Interviewer: The target is the SAM-dependent MTase TRM10-type domain of human tRNA methyltransferase 10 homolog A.

Target sequence: RKRVRRDVVHSTLRLIIDCSFDHLMVLKDIKKLHKQIQRCYAENRRALHPVQFYLTSHGGQLKKNMDENDKGWVNWKDIHIKPEHYSELIKKEDLIYLTSDSPNILKELDESKAYVIGGLVDHNHHKGLTYKQASDYGINHAQLPLGNFVKMNSRKVLAVNHVFEIILEYLETRDWQEAFFTILPQRKGAV

Starting binder: SEEERERRRFRRQIRRLLRRFRRVIRRVRDGEDKRRFRRLYKRAQIFVKNFLDPDADLTEDDDPNDIRAYSNFFINKLSEIIAANQ

All structures and binding changes here are computed predictions, not measurements.

What does F51Y+T59D do to binding?

Designer: Predicted binding is about unchanged, so the starting design remains the current lead. In the binder's second helix, Tyr51 rests against the target's Pro185 and Lys188, as phenylalanine does. In the following loop, Thr59 only grazes that lysine, while the negatively charged Asp59 forms a salt bridge with it, for no clear benefit.

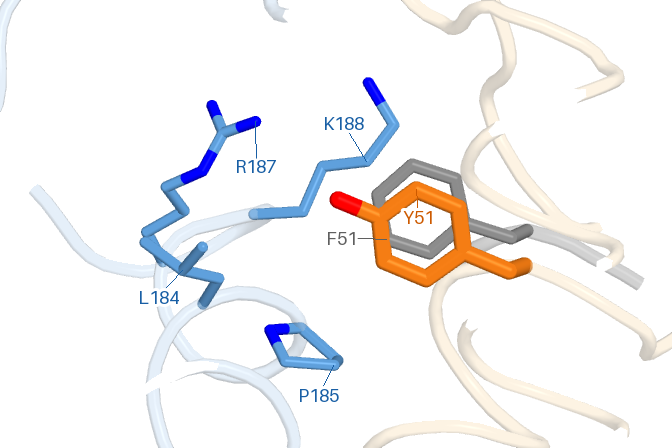
F51Y near the target's Pro185 and Lys188, with the old side chain gray, the new one orange and target residues blue. In every panel, a dashed line is a polar contact in that particular model; the discussion ignores those that don't recur across predictions.

Interviewer: Gain, loss or no change from F51Y alone?

Designer: A large predicted loss. The binder shifts, and Tyr51 leaves the target's Pro185 for Met152 and Gln186, hydrogen bonding to the Lys188 backbone. The added hydroxyl may encourage a poorer placement, which T59D seems to offset in the previous step.

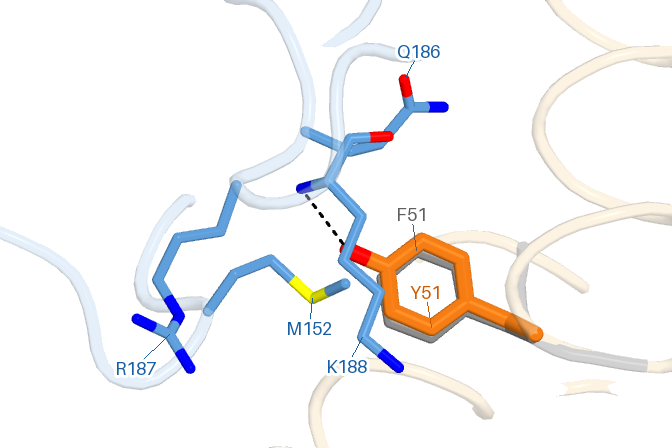
F51Y near the target's Met152, Gln186 and Lys188, with the old binder laid onto the new pose.

Interviewer: Does Y70M improve affinity?

Designer: No, predicted affinity drops sharply. Tyr70, in the binder's third helix, covers a hydrophobic target patch of Val150, Phe181, Leu184 and Pro185. Methionine reaches only Phe181 and Pro185, so this version of the binder may depend on a broad ring there.

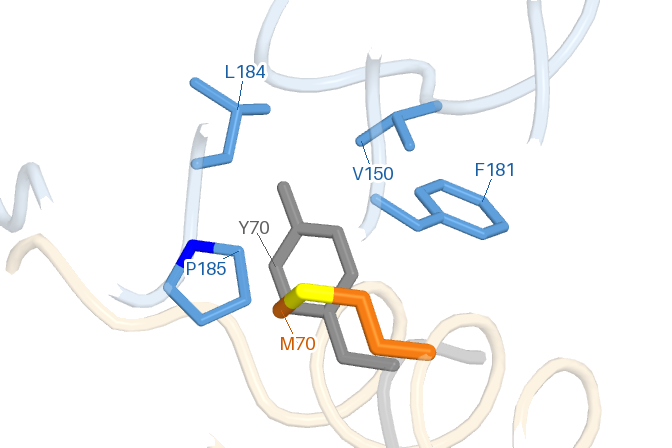
Y70M with the target's Val150, Phe181, Leu184 and Pro185.

Interviewer: Consider D66L. Does it raise, lower or preserve binding?

Designer: It lowers predicted binding. Asp66, in the binder's third helix, touches the target's Val150 and Lys151 and hydrogen bonds to the latter's backbone. Leucine keeps only Val150, and binder Phe51 and Asp57 lose target Lys188. Here it seems to give up a polar contact without adding packing.

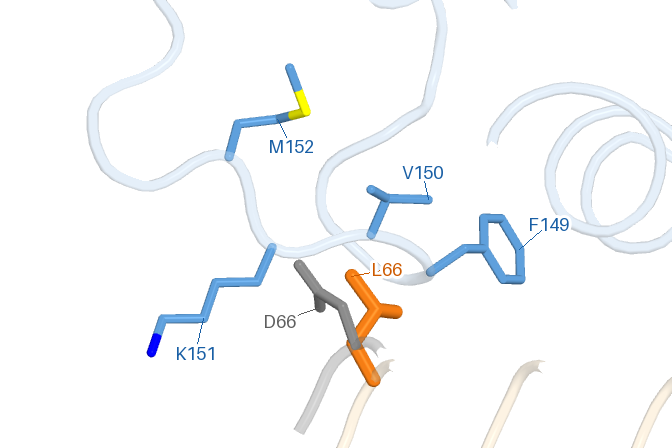
D66L with the target's Val150, Lys151 and Met152.

Interviewer: I need a binder at least as good as the current lead. Does G31A+F47L clear that bar?

Designer: No, it is predicted to fall short. In the binder's second helix, Leu47 loses the ring's contact with target Pro185, while Ala31 only brushes target Arg5. The binder also shifts. The missing ring is a plausible cause, but this step doesn't separate the changes.

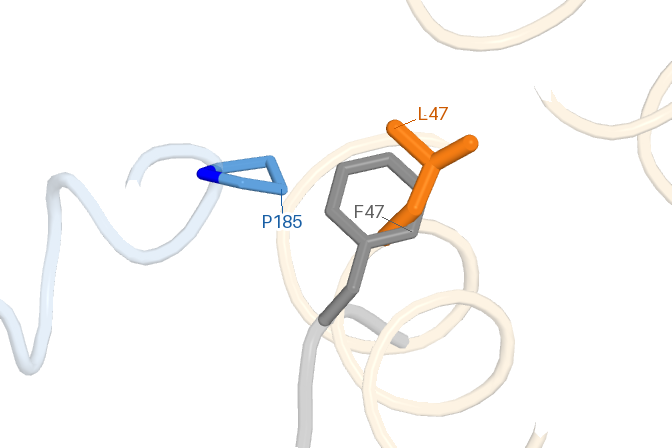
F47L with the target's Pro185.

Interviewer: Should F47L+F51Y be avoided?

Designer: Yes, modelled binding drops steeply. Both binder positions leave the target's Pro185, and Tyr51 moves to target Met152 and Gln186 as the pose shifts. This resembles F51Y alone, so leucine evidently offers no rescue.

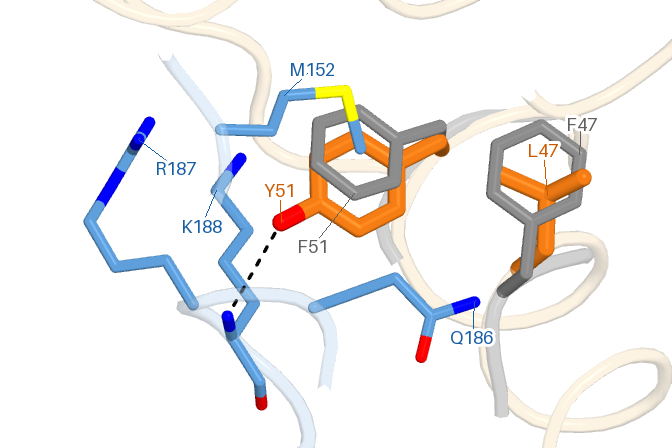
F47L+F51Y near the target's Met152, Gln186 and Lys188, with the old binder laid onto the new pose.

Interviewer: What consequence does F51V+D61L have?

Designer: Predicted binding becomes much weaker. The binder gives up a ring that meets the target's Pro185 and Lys188, and a loop charge that pairs with target Lys156. The variant has no reliable placement, so its new contacts are unknown.

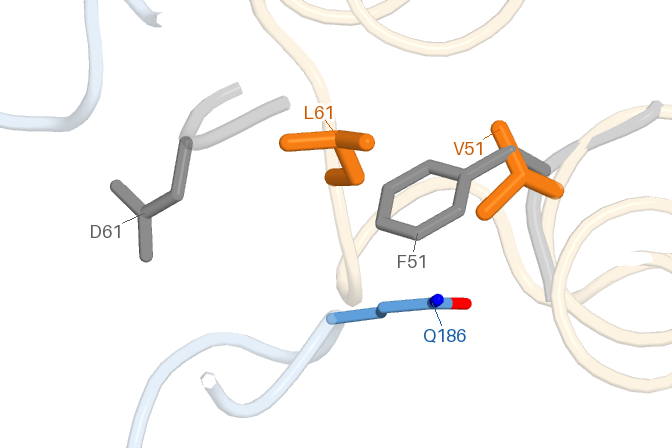
F51V+D61L and the target's Gln186, with the old binder laid onto the new pose.

Interviewer: Gain, loss or no change from R43N?

Designer: A predicted loss. Arg43, in the binder's second helix, forms a salt bridge with the target's Glu169. The shorter, neutral asparagine still reaches target Thr182 and Gln186 but cannot pair charges. Binder Arg39 also loses its bridge to target Glu172, which may contribute.

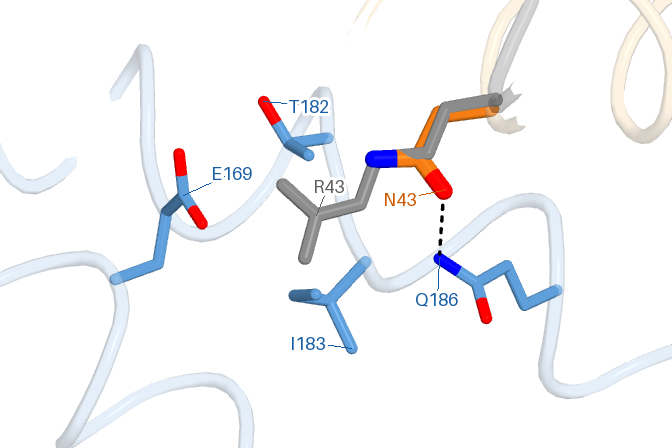
R43N with the target's Glu169, Thr182 and Gln186.

Interviewer: Does R43W+E60Q+F73T+F74I improve affinity?

Designer: No, computed affinity falls a long way, and no trustworthy pose emerges. The binder loses Arg43, the partner of target Glu169, and Phe73, which lies against target Glu178, Phe181 and Thr182. Its Glu60 and Phe74 have only marginal contacts to lose. No single change can take the blame.

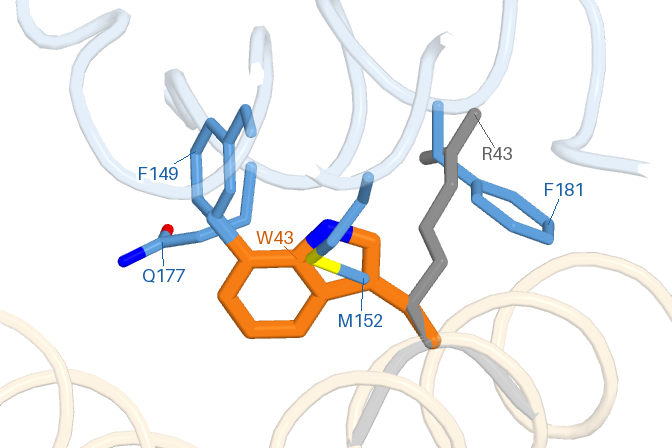
R43W and the target's Phe149, Met152, Gln177 and Phe181, with the old binder laid onto the new pose.

Interviewer: Consider I46A. Does it raise, lower or preserve binding?

Designer: It greatly lowers predicted binding. Ile46, in the binder's second helix, leans on the target's Gln186, which alanine scarcely reaches. The binder shifts and its Arg43 loses the bridge to target Glu169. With these neighbors, isoleucine's bulk may steady the helix against the target.

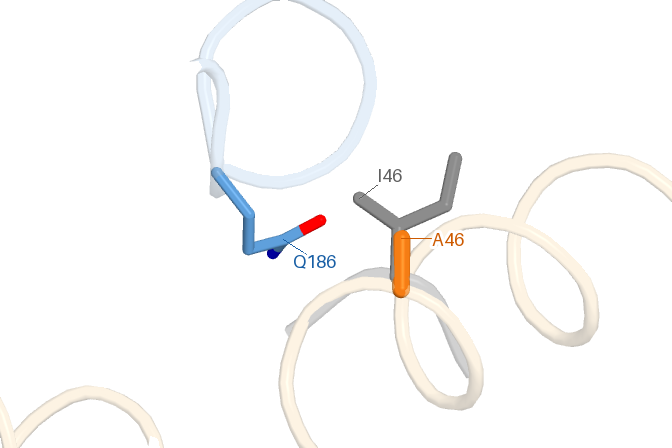
I46A and the target's Gln186, with the old binder laid onto the new pose.

Interviewer: Does D61Q at least match the current lead?

Designer: No, it is predicted to fall far short. Glutamine remains polar but lacks the charge that pairs binder Asp61 with target Lys156. That charge may help position the loop in this design, though the new pose is too uncertain to check.

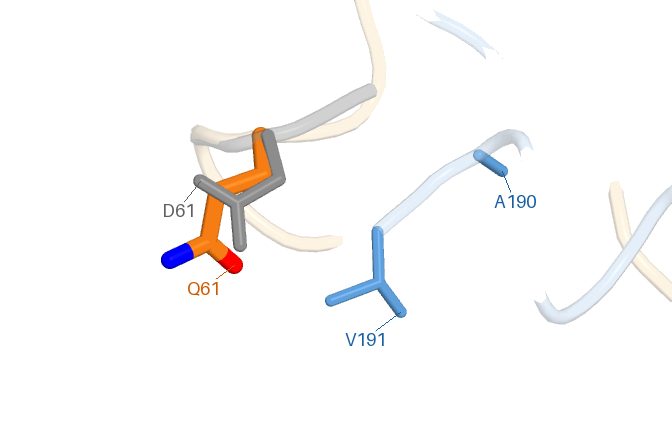
D61Q and the target's Ala190 and Val191, with the old binder laid onto the new pose.

Interviewer: Should D33F+R43N+N50D+D66L be avoided?

Designer: Yes, expected binding drops. The pose shifts, and binder Asp50 trades a hydrogen bond to the target's Pro185 backbone for a salt bridge with Lys188. Binder Asn43 and Leu66 lose polar links to target Glu169 and Lys151, while position 33 makes no steady contact either way. R43N and D66L each hurt alone, so Asp50 needn't be at fault.

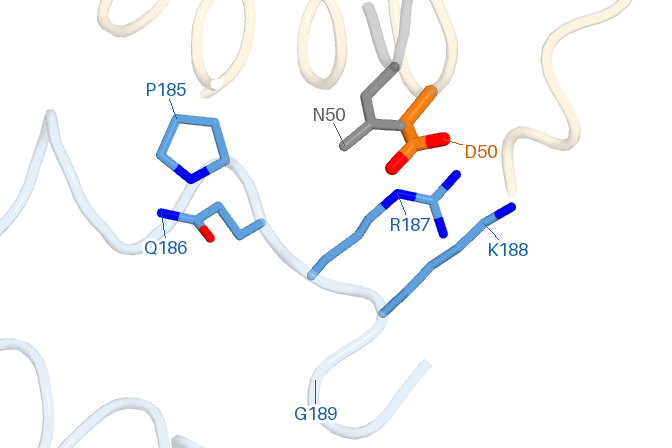
N50D with the target's Pro185, Arg187 and Lys188.

Interviewer: What does K42R+R43N+Y70F+N76G do to binding?

Designer: Predicted binding stays about level, and the starting design is still the current lead. Binder Phe70 covers the same hydrophobic patch as tyrosine, suggesting the hydroxyl is dispensable. Binder Asn43 hydrogen bonds to target Gln186, while positions 42 and 76 stay clear of the target. Something offsets the cost of R43N, but the contacts don't establish what.

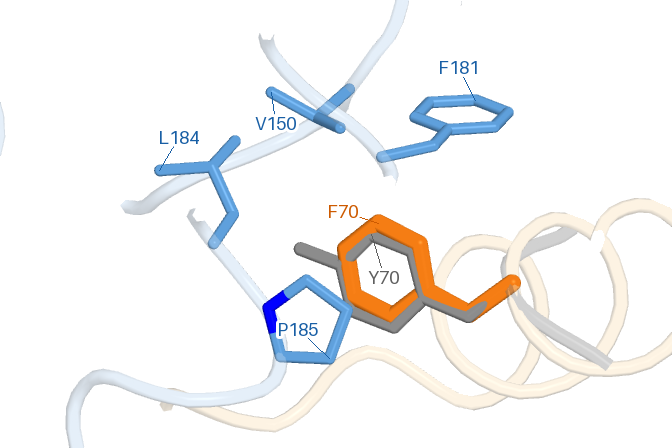
Y70F with the target's Val150, Phe181, Leu184 and Pro185.

Interviewer: Gain, loss or no change from G31A+R43G+F51Y+T59D?

Designer: A predicted gain, and all four changes enter the current lead. Binder Gly43 gives up the bridge to target Glu169, but binder Arg36 now meets target Thr173 and pairs with Glu178. Binder Tyr51 stays on target Pro185 and Lys188, Asp59 only grazes that lysine, and Ala31 has no steady contact. Since F51Y+T59D is neutral, G31A or R43G probably matters, perhaps by letting the helix settle differently.

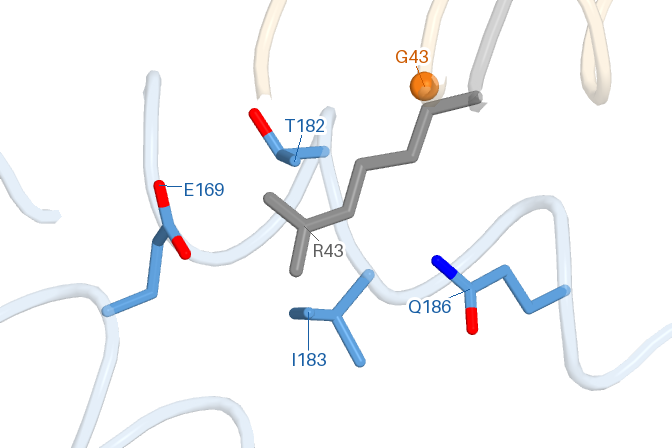
R43G with the target's Glu169, Thr182 and Gln186.

Interviewer: Does adding I46A+Y70M improve affinity?

Designer: Yes, predicted affinity improves greatly, and both join the current lead. Binder Ala46 reaches the target's Pro185 as well as Gln186, and binder Lys42 gains Gln186. Binder Met70 keeps target Phe181, with less contact around Leu184 and Pro185. Each change alone badly hurts the starting design. Perhaps smaller side chains, alongside Gly43, permit a closer fit only in combination.

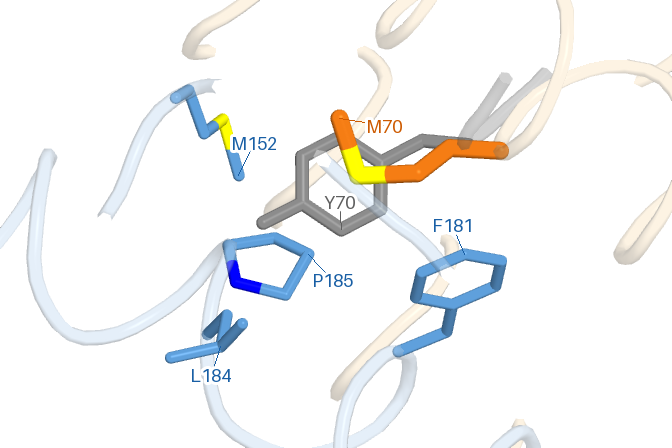
Y70M with the target's Met152, Phe181, Leu184 and Pro185.

Interviewer: Consider D66L on this lead. Does it raise, lower or preserve binding?

Designer: It raises predicted binding slightly and is carried forward. Binder Leu66 gives up aspartate's hydrogen bonds to the target backbone but nestles against Val150, Met152 and Lys156. Binder Asp63 and Asn65 now bond to the target backbone at Asn153 and Lys151, although binder Asp61 loses its salt bridge. The wider packing and replacement bonds may explain why leucine fares better here.

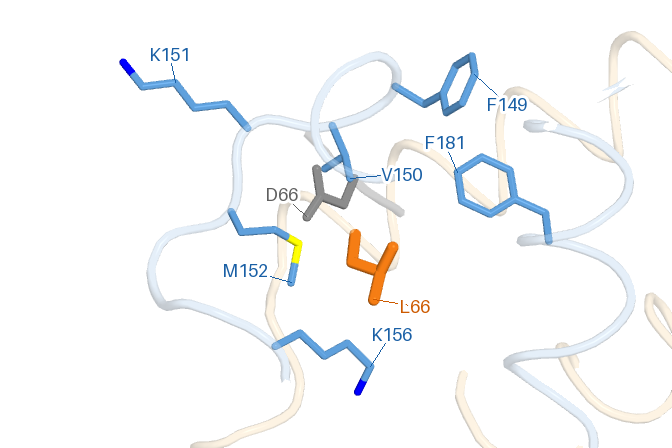
D66L with the target's Val150, Lys151, Met152 and Lys156.

Interviewer: Is F74V at least as good as the current lead?

Designer: No, its predicted binding is weaker. In the binder's third helix, Phe74 only skims the target's Phe181 and Pro185, and valine actually makes firmer contact with Phe181. However, binder Asp63 loses target Met152 and Asn153. The ring may support the binder's own shape.

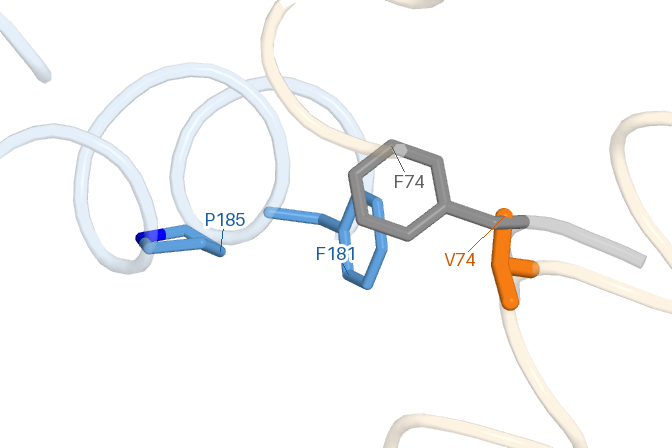
F74V with the target's Phe181 and Pro185.

Interviewer: Should F73T be avoided?

Designer: Yes, modelled binding drops heavily. Binder Phe73 spans Gln177, Glu178 and Phe181 on a target helix. The small, polar threonine loses Glu178, and binder Tyr51 comes off target Pro185. The ring's broad surface probably helps seat the wider interface.

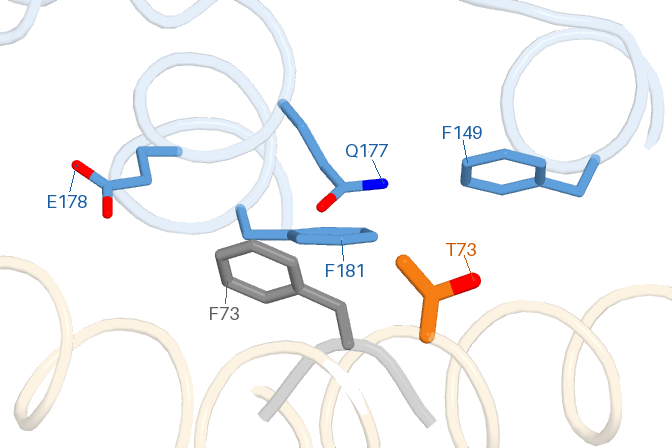
F73T with the target's Gln177, Glu178 and Phe181.

Interviewer: What consequence does K42R have?

Designer: Essentially none for predicted binding, so the current lead keeps Lys42 in its second helix. Arginine adds a hydrogen bond to the target's Gln186 but comes near the target's Arg39 and Arg46, where repulsion may cancel the benefit.

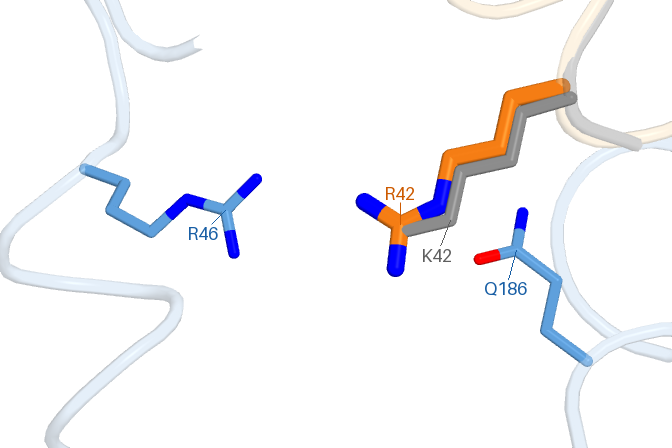
K42R with the target's Arg46 and Gln186.

Interviewer: Which design comes out best overall?

Designer: The one carrying G31A+R43G+I46A+F51Y+T59D+D66L+Y70M. It is predicted to bind far better than the start, with a confidently modelled interface.

Its sequence: SEEERERRRFRRQIRRLLRRFRRVIRRVRDAEDKRRFRRLYKGAQAFVKNYLDPDADLDEDDDPNLIRAMSNFFINKLSEIIAANQ

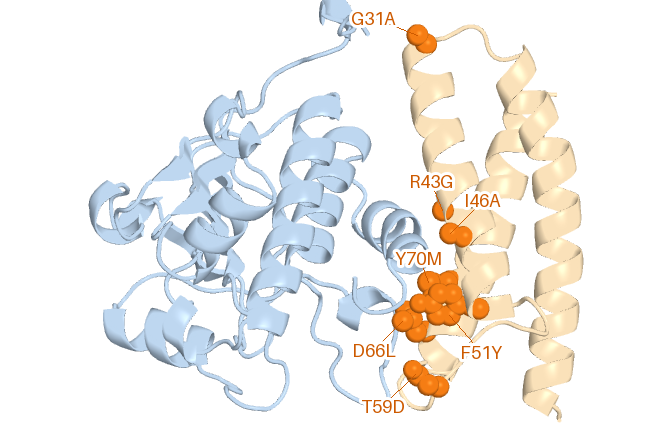
The final complex, with the target pale blue, the binder pale orange and side chains that differ from the start as orange spheres.

Interviewer: What does this target want from a binder?

Designer: The predictions favor hydrophobic cover from two helices. On one, binder Phe73, Met70 and Ala69 surround target Phe181, while Leu66 meets target Val150 and Met152. On the other, binder Ala46 and the rings of Phe47 and Tyr51 gather around target Pro185.

They also favor complementary polar groups around that core. Binder Arg36 and Lys77 pair with target Glu178, binder Arg39 with target Glu169, and binder Asp62 with target Lys188. The binder's Asn50, Asp63 and Asn65 hydrogen bond to the target's backbone.

The predictions argue against shrinking the binder's rings at 73, 74 and probably 47, and against neutralizing Asp61, at least in the starting design. Other choices depend on their neighbors. Tyr51 fares well only alongside Asp59, and Ala46, Met70 and Leu66 are favored in combination on a binder carrying Gly43, although each alone weakens the start's predicted binding.